Designing a minibinder against a DUF2889 domain-containing protein from Leptospiraceae

Target sequence: MSKLQELKERIRFRNTDFQRNYESRYYWFPEESPPFCIIEVNQYDPYHDMTLYLEVDLTTLKIVNSGVEEKRVPYETCPAAIKTYDYLVGEEMSYVKLMNRFPADKTLGCLHINELIQNAAMNFHSAYAFYLKERNFPAQLDEYKMYEGNLPARERREIGRHW

Starting binder: GGDDVFEKLRKWAIKHLKEDIKESKDYLKELKKQLKSADGGDADEIRYEIAMVQLYIAMLEAPLDILESM

The predicted pose of the binder on its target:
């Protein structure tokens, strides 16, 4: 038994009492003028239900709208910090450039909002490349054959089985 | 048509990726220059930022390869 399998076996029937999820979703609107993306990044755990929303112009990669929804937070400082992030509008969707624009005094911001912004920016280009590559992944048979050519052989076989 | 839109998006994405990689590498050089004159806690913060920028640059290379190979 590998060390990995041993770790998995030790927790197989153990209860957990703390789970923290981070989830990012990218929504693409190529038909609009200009074409844009909406990014949704959520942190969900016993203390937090927080979601960052960003709208990104795909011709410039600039953030044109932003917002934070805080359904559950443990401290009042997080809601008070939301307006600090109004500066995001006009900034380029680049991890490096957004890092340079974070509030200089980190006590004025919220660590968790910063983490959501970092998540959105770190993963943006991977999500965008996936979308552009898979734009032709069709429910239709002909487009499905073209999609098969773009996946690793193992994944192509698995998709075929799910028919 | 629809193919024209996605080809424009692909070309724009490639252009922005190349620019972001170049600018990130330039920023990495500036951080390394700043590190030479830093000490203590300031140096630790710069080392952390260097590591994060190096990670970001590496994460941009795969999307670029994907889009250029389409």
């Amino acid at each position: 038994m590998s060390k990995l399998q041993e770790l998995k076996e030790r927790i197989r029937f153990r209860n957990t009492d703390f789970q923290r999820n981070y989830e990012s979703r990218y929504y693409w609107f190529p038909e609009e003028s200009p074409p844009f993306c909406i990014i949704e990044v959520n942190q969900y755990d016993p203390y937090h239900d927080m979601t960052l929303y960003l709208e990104v112009d795909l011709t410039t990669l600039k953030i044109v709208n932003s917002g934070v929804e805080e359904k559950r937070v443990p401290y009042e400082t997080c809601p008070a910090a939301i307006k600090t992030y109004d500066y995001l509008v006009g900034e380029e969707m680049s991890y490096v450039k957004l890092m340079n624009r974070f509030p200089a005094d980190k006590t004025l911001g919220c660590l968790h909002i910063n983490e959501l912004i970092q998540n959105a920016a770190m993963n943006f280009h991977s999500a965008y490349a996936f979308y552009l590559k898979e734009r032709n992944f069709p429910a239709q048979l002909d487009e499905y054959k073209m999609y098969e050519g773009n996946l690793p052989a193992r994944e192509r076989r698995e998709i075929g089985r799910h028919w | 048509g629809g193919d024209d839109v996605f080809e424009k998006l692909r070309k724009w994405a490639i252009k922005h990726l190349k620019e972001d990689i170049k600018e990130s590498k330039d920023y990495l050089k500036e951080l390394k220059k700043q590190l030479k004159s830093a000490d203590g806690g300031d140096a630790d913060e710069i080392r952390y930022e260097i590591a994060m920028v190096q990670l970001y640059i590496a994460m941009l290379e795969a999307p670029l390869d994907i889009l250029e190979s389409m």

All structures and binding changes here are computed predictions, not experimental observations.

Trial 1. P63A replaces a proline in the binder's second helix that lies against target H125, S126 and A129. The predicted call is that binding is up. A63 keeps only H125, while binder I66 gains target A129 and binder D20 comes near the like-charged target E92. Proline cannot donate a backbone hydrogen bond, so alanine probably allows a more regular helix. This variant becomes the running best.

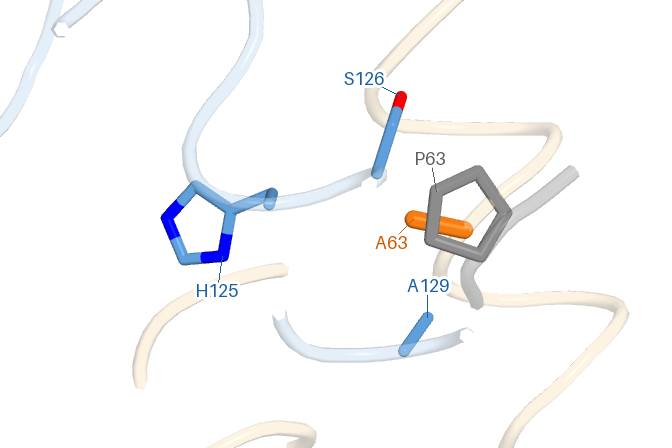
P63A beside target H125, S126 and A129, with the old binder laid onto the new pose (old side chain gray, new orange, target residues blue). In every panel, a dashed line is a polar contact in that particular model; the description keeps to bonds found in a majority of the models.

Trial 2. G2N/F6D/W12L/H16F alters the first helix. G2 has no steady contact, F6 touches target P30, Y131 and R135, W12 touches target T59, and H16 hydrogen-bonds to that residue's backbone while resting on target T60 and L61. With these replacements, predicted binding improves. N2 stays free, D6 forms a salt bridge with target R135, L12 keeps T59, and F16 covers T59, T60 and L61 without the hydrogen bond. Elsewhere, binder L9 loses target L132, Y27 loses a hydrogen bond to target N100, and E23 is no longer near target E92. Charge pairing and nonpolar packing may both help, but no replacement can be credited alone. All four carry forward.

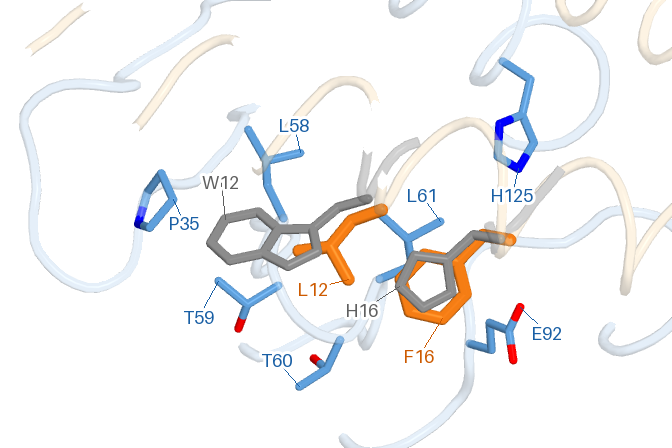
H16F and W12L near target T59, T60 and L61.

Trial 3. K8R changes a first-helix lysine with no steady target contact. The variant's predicted affinity seems about the same as that of the running best. R8 only grazes target T59, so exchanging one positive side chain for another probably matters little here. It is not kept.

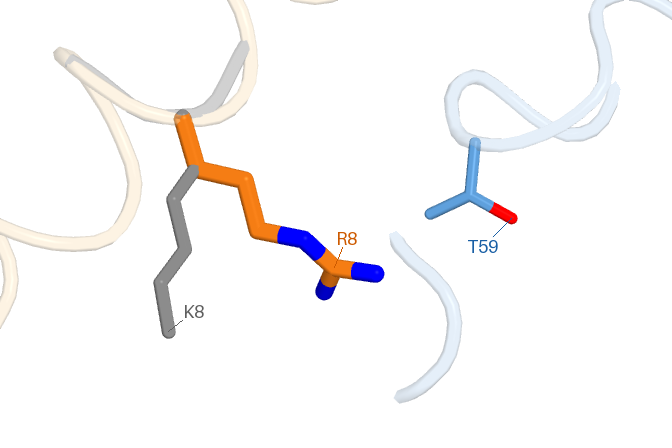
K8R and target T59.

Trial 4. E49Q removes a second-helix charge that just brushes target Y95 and M99. All told, the variant is expected to bind about as well. Q49 has no steady contact, suggesting a peripheral position whose charge is dispensable. The running best stands.

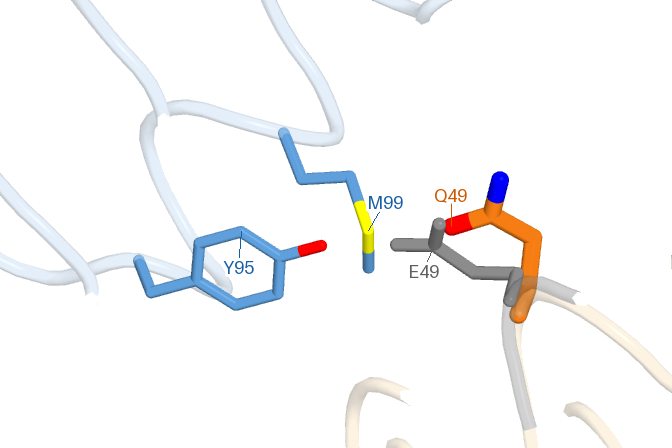
E49Q near target Y95 and M99.

Trial 5. L55K puts a charge in place of a second-helix leucine resting on target M122. For this variant, the modelled interface binds much as before. K55 hardly reaches M122, so the leucine's packing apparently adds little. The replacement is not adopted.

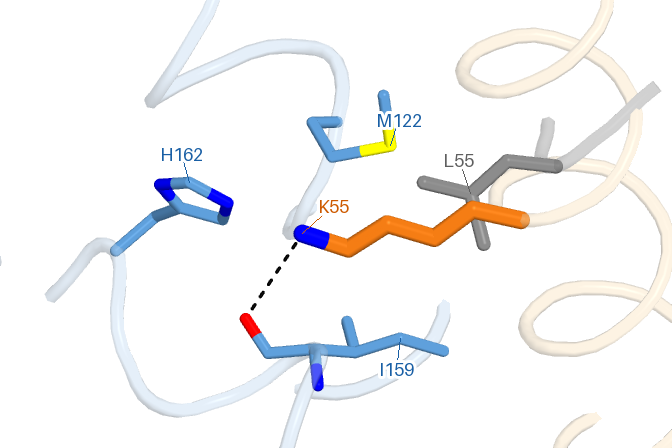
L55K with target M122, I159 and H162.

Trial 6. D20N/M52F/Y56W/L60H touches both helices. D20 hydrogen-bonds to target S94 near E92, M52 lies on target Y95, and L60 on target H125. Y56 hydrogen-bonds to the backbone of target Y95 and nestles against Y95, V96 and M122. Under these replacements, the interface is predicted to become far weaker. The variant cannot be placed reliably, so its contacts are unknown. Larger rings at 52 and 56 may crowd the site, though the other replacements could also contribute. It is discarded.

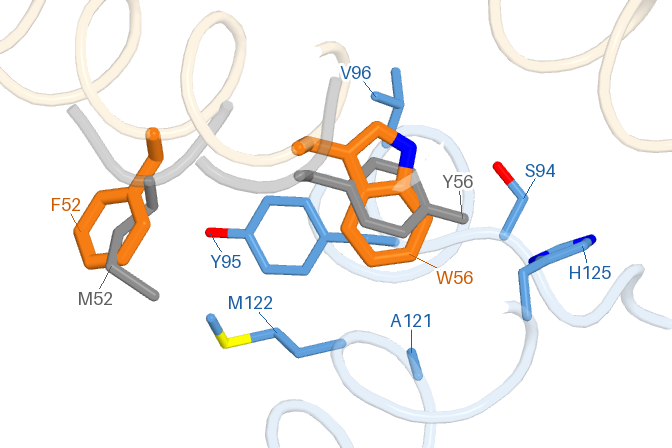
Y56W and M52F near target Y95, V96 and M122.

Trial 7. L9F enlarges a first-helix leucine that touches target P35. Here the computed call is that binding is down. F9 reaches target P30 as well as P35, so lost contacts do not explain the result. The rigid ring may simply fit less comfortably. Leucine stays.

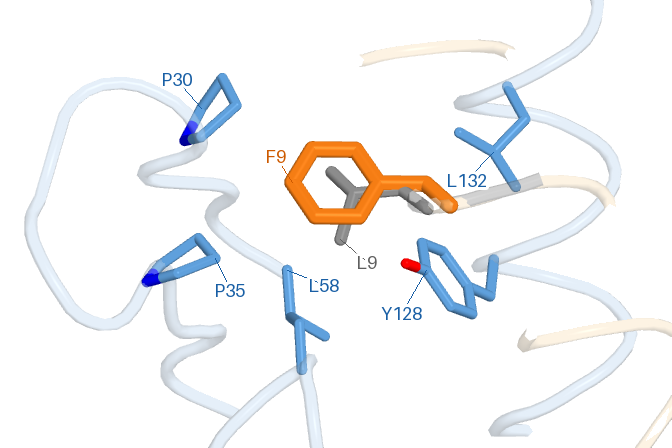
L9F among target P30, P35, L58, Y128 and L132.

Trial 8. L12K/E49W/Y56H/M70R changes L12 on target T59, the peripheral E49, Y56 at target Y95, and the terminal M70, which lies across target L132, K133, N136 and F137. If these were made, binding would be severely compromised, according to the prediction. K12 keeps T59 and W49 rests on target M99, but H56 loses the hydrogen bond and target V96, while R70 merely skims K133. Binder M52 and M59 also lose target Y95 and N123, respectively. Poorer packing at 56 and 70 is a plausible cause, as is placing arginine beside a lysine. Nothing carries forward.

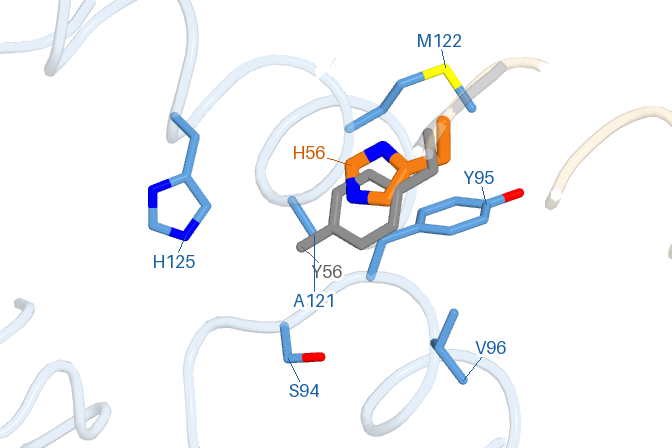
Y56H near target Y95, V96 and M122.

Trial 9. E49Q/L55F/M59I/M70F changes the peripheral E49, L55 on target M122, M59 on target M122 and N123, and M70 on the target patch from L132 to F137. Seemingly, predicted affinity is about level with the running best. Q49 touches target M99, F55 and I59 both touch M122, and F70 keeps the methionine's partners. These sites appear to accept other nonpolar shapes, although gains and losses could cancel. The running best is unchanged.

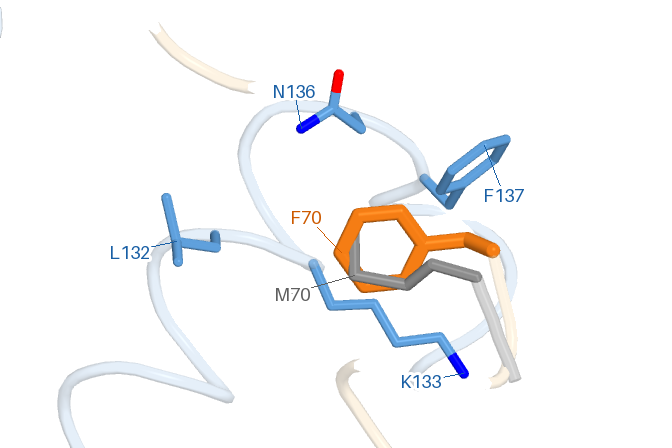
M70F against target L132, K133, N136 and F137.

Trial 10. L9Q/Y27R/E49S/Y56L replaces L9 on target P35, first-helix Y27 on target V96, the peripheral E49, and Y56 at target Y95. Taken together, these give a variant expected to bind far more weakly. No dependable arrangement of the complex emerges. Leucine cannot supply the tyrosine's side-chain hydrogen bond, and positions 9 and 27 turn polar or charged beside nonpolar partners, but these effects cannot be separated. The variant is dropped.

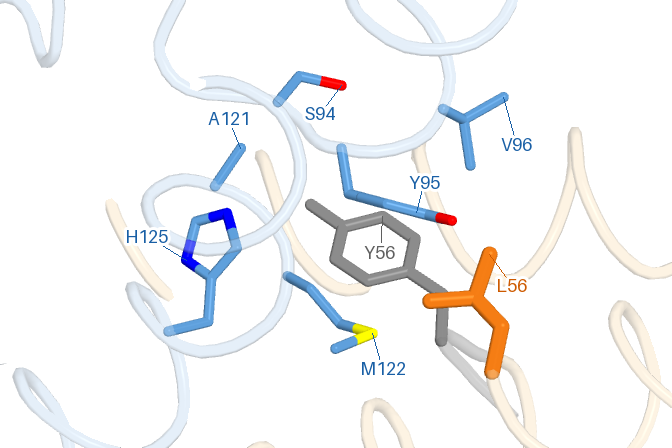
Y56L beside target Y95, V96 and M122.

Trial 11. R10H/L17P/E49K/A63R changes R10, which grazes target L132, the peripheral E49, and L17 and A63, both on target H125. For this variant, the modelled interface binds much worse. H10 and P17 keep their predecessors' contacts, and K49 touches target M99. R63 leaves H125 for target A129 and S126, hydrogen-bonding to the latter, while binder I66 loses A129 and M59 loses target N123. Proline probably strains the first helix, and arginine may displace the second. Despite the new hydrogen bond, the variant is set aside.

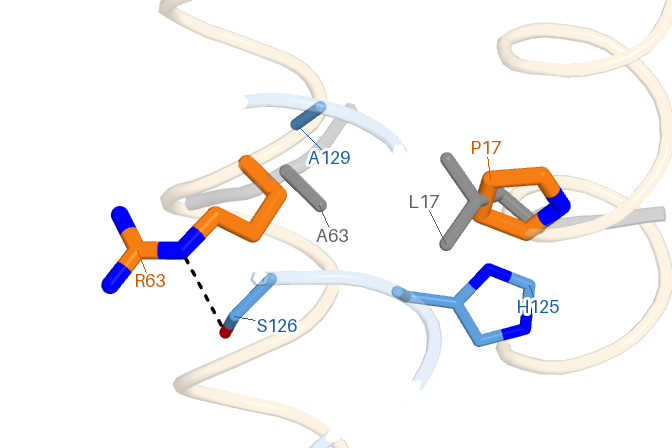
A63R and L17P near target H125, S126 and A129.

Trial 12. Y56R changes only the tyrosine that hydrogen-bonds to the target's Y95 backbone and packs against Y95, V96 and M122. Under Y56R, the predicted interface becomes far weaker, and the binder's placement is uncertain. This single replacement shows that position 56 matters in its own right. A flexible, charged side chain probably cannot reproduce the ring's packing and precisely placed hydroxyl. Tyrosine stays.

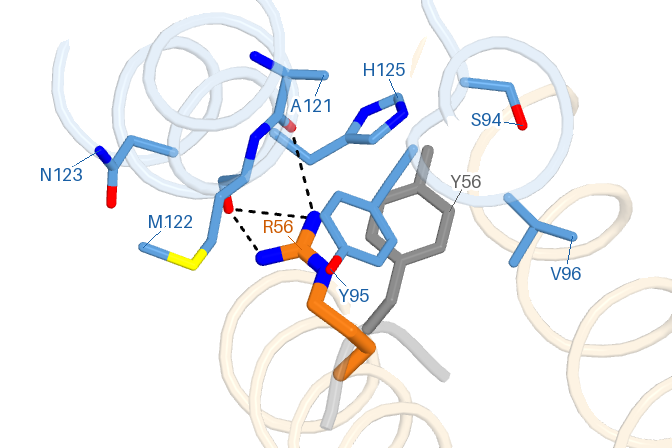
Y56R among target Y95, V96, M122 and H125.

Trial 13. V5D/M52I/V53L/A63R replaces first-helix V5, which brushes target P30, along with M52 on target Y95, V53 on target V96 and A63 on target H125. The call from the prediction is that binding is sharply down. No trustworthy bound structure results. A63R also appeared in trial 11, suggesting little room at 63, but reshaping 52 and 53 could equally disturb the fit. None is retained.

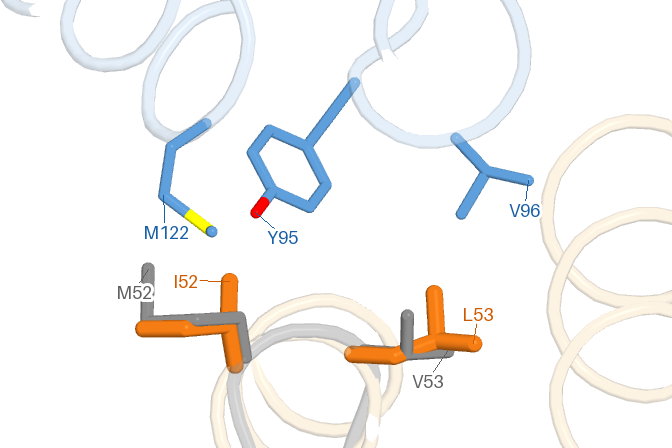
M52I and V53L near target Y95, V96 and M122, with the variant laid onto the earlier design's pose.

Trial 14. L9R/F16M/Y27V/Y56R changes L9 on target P35, F16 on target T59 through L61, Y27 on target V96, and Y56 at target Y95. With these in place, modelled binding would be badly compromised. The binder again has no reliable placement. Y56R alone produces such a loss, so little can be learned about the other replacements. The running best stands.

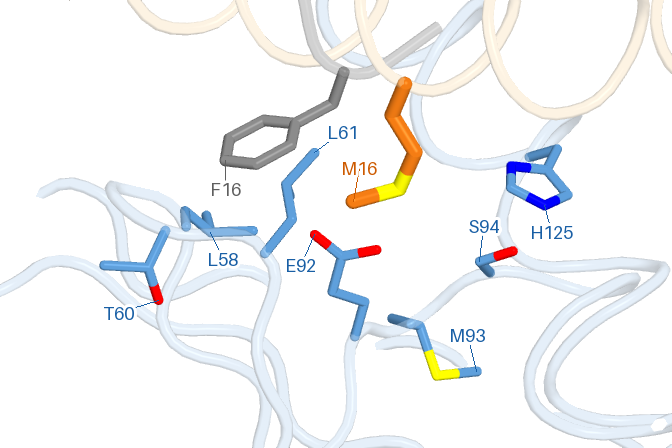
F16M near target T60, L61 and H125.

Trial 15. L12Q/F16L/L17F/Y56L alters L12 on target T59, F16 on target T59 through L61, L17 on target H125, and Y56 at target Y95. The variant's computed affinity appears far lower than that of the running best. Q12 gains a hydrogen bond to the T59 backbone, and F17 adds target L61 and Y128. However, L16 loses T59, L56 keeps only packing on Y95, and binder M52 loses Y95. The first-helix gains probably cannot offset the missing tyrosine, though the cause is not isolated. The variant is rejected.

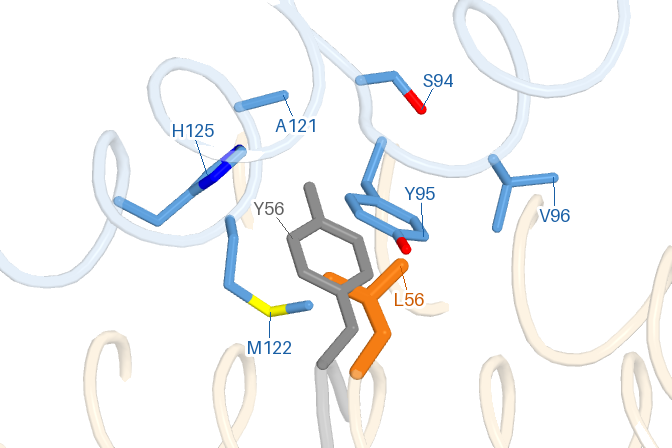
Y56L with target Y95, V96 and M122.

Trial 16. S24W/Y27Q/M59S/I66V changes first-helix S24, which skims target V96, Y27 on that same valine, M59 on target M122 and N123, and I66 on target A129 and K133. All told, the variant is predicted to bind much more weakly. Its position on the target is unresolved. Tryptophan may crowd V96, while smaller side chains at 59 and 66 may leave gaps. It is not carried forward.

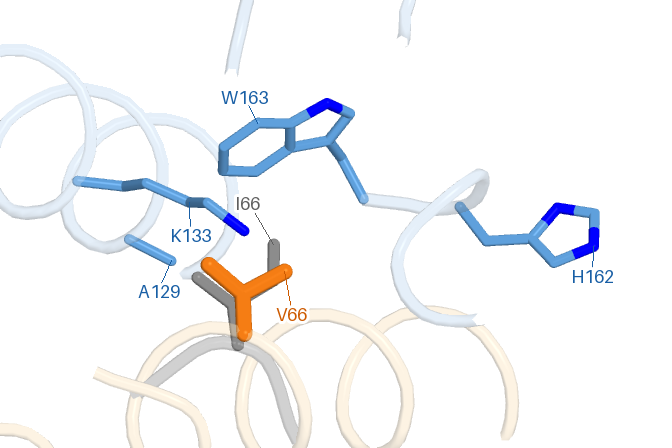
I66V near target A129 and K133.

Trial 17. Y27A removes the first-helix ring lying on target V96. For this variant, the interface is expected to bind about as before. A27 scarcely contacts V96, so this ring seems dispensable, and its absence alone is unlikely to explain trials 10, 14 and 16. The running best remains.

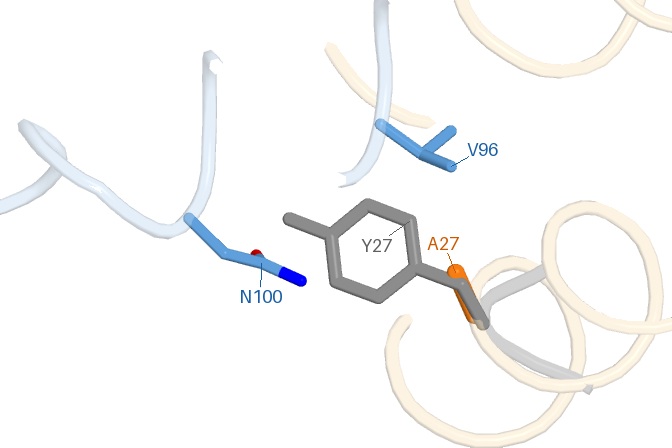
Y27A near target V96 and N100.

The overall best comes from trial 2 and carries G2N/F6D/W12L/H16F/P63A. Its interface is modelled with confidence, and its predicted binding is far better than the starting binder's.

Final binder: GNDDVDEKLRKLAIKFLKEDIKESKDYLKELKKQLKSADGGDADEIRYEIAMVQLYIAMLEAALDILESM

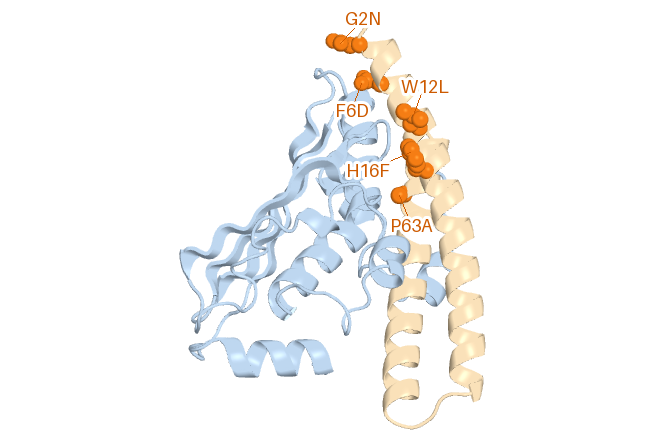
The final complex, with the target pale blue, the binder pale orange and side chains that differ from the start as orange spheres.

Against this target, the predictions most clearly favor tyrosine at binder position 56, hydrogen-bonded to the target's Y95 backbone and packed against Y95, V96 and M122. Every variant lacking it fares far worse. They also favor alanine over proline at 63, beside target H125, and leucine over phenylalanine at 9, beside target P35. As a group, they favor an acid at 6 facing target R135, with nonpolar L12 and F16 along target T59 through L61.

Less directly, the predictions support keeping nonpolar side chains at binder 17 and 60 on target H125, at 52, 53 and 59 around target Y95, V96 and M122, and at 66, 67 and 70 along target A129 through F137. Binder positions 8, 27, 49 and 55 tolerate the single replacements tried. Combined variants caution against proline within a helix and arginine at 63 or 70, and added contacts alone are no guarantee of better predicted binding.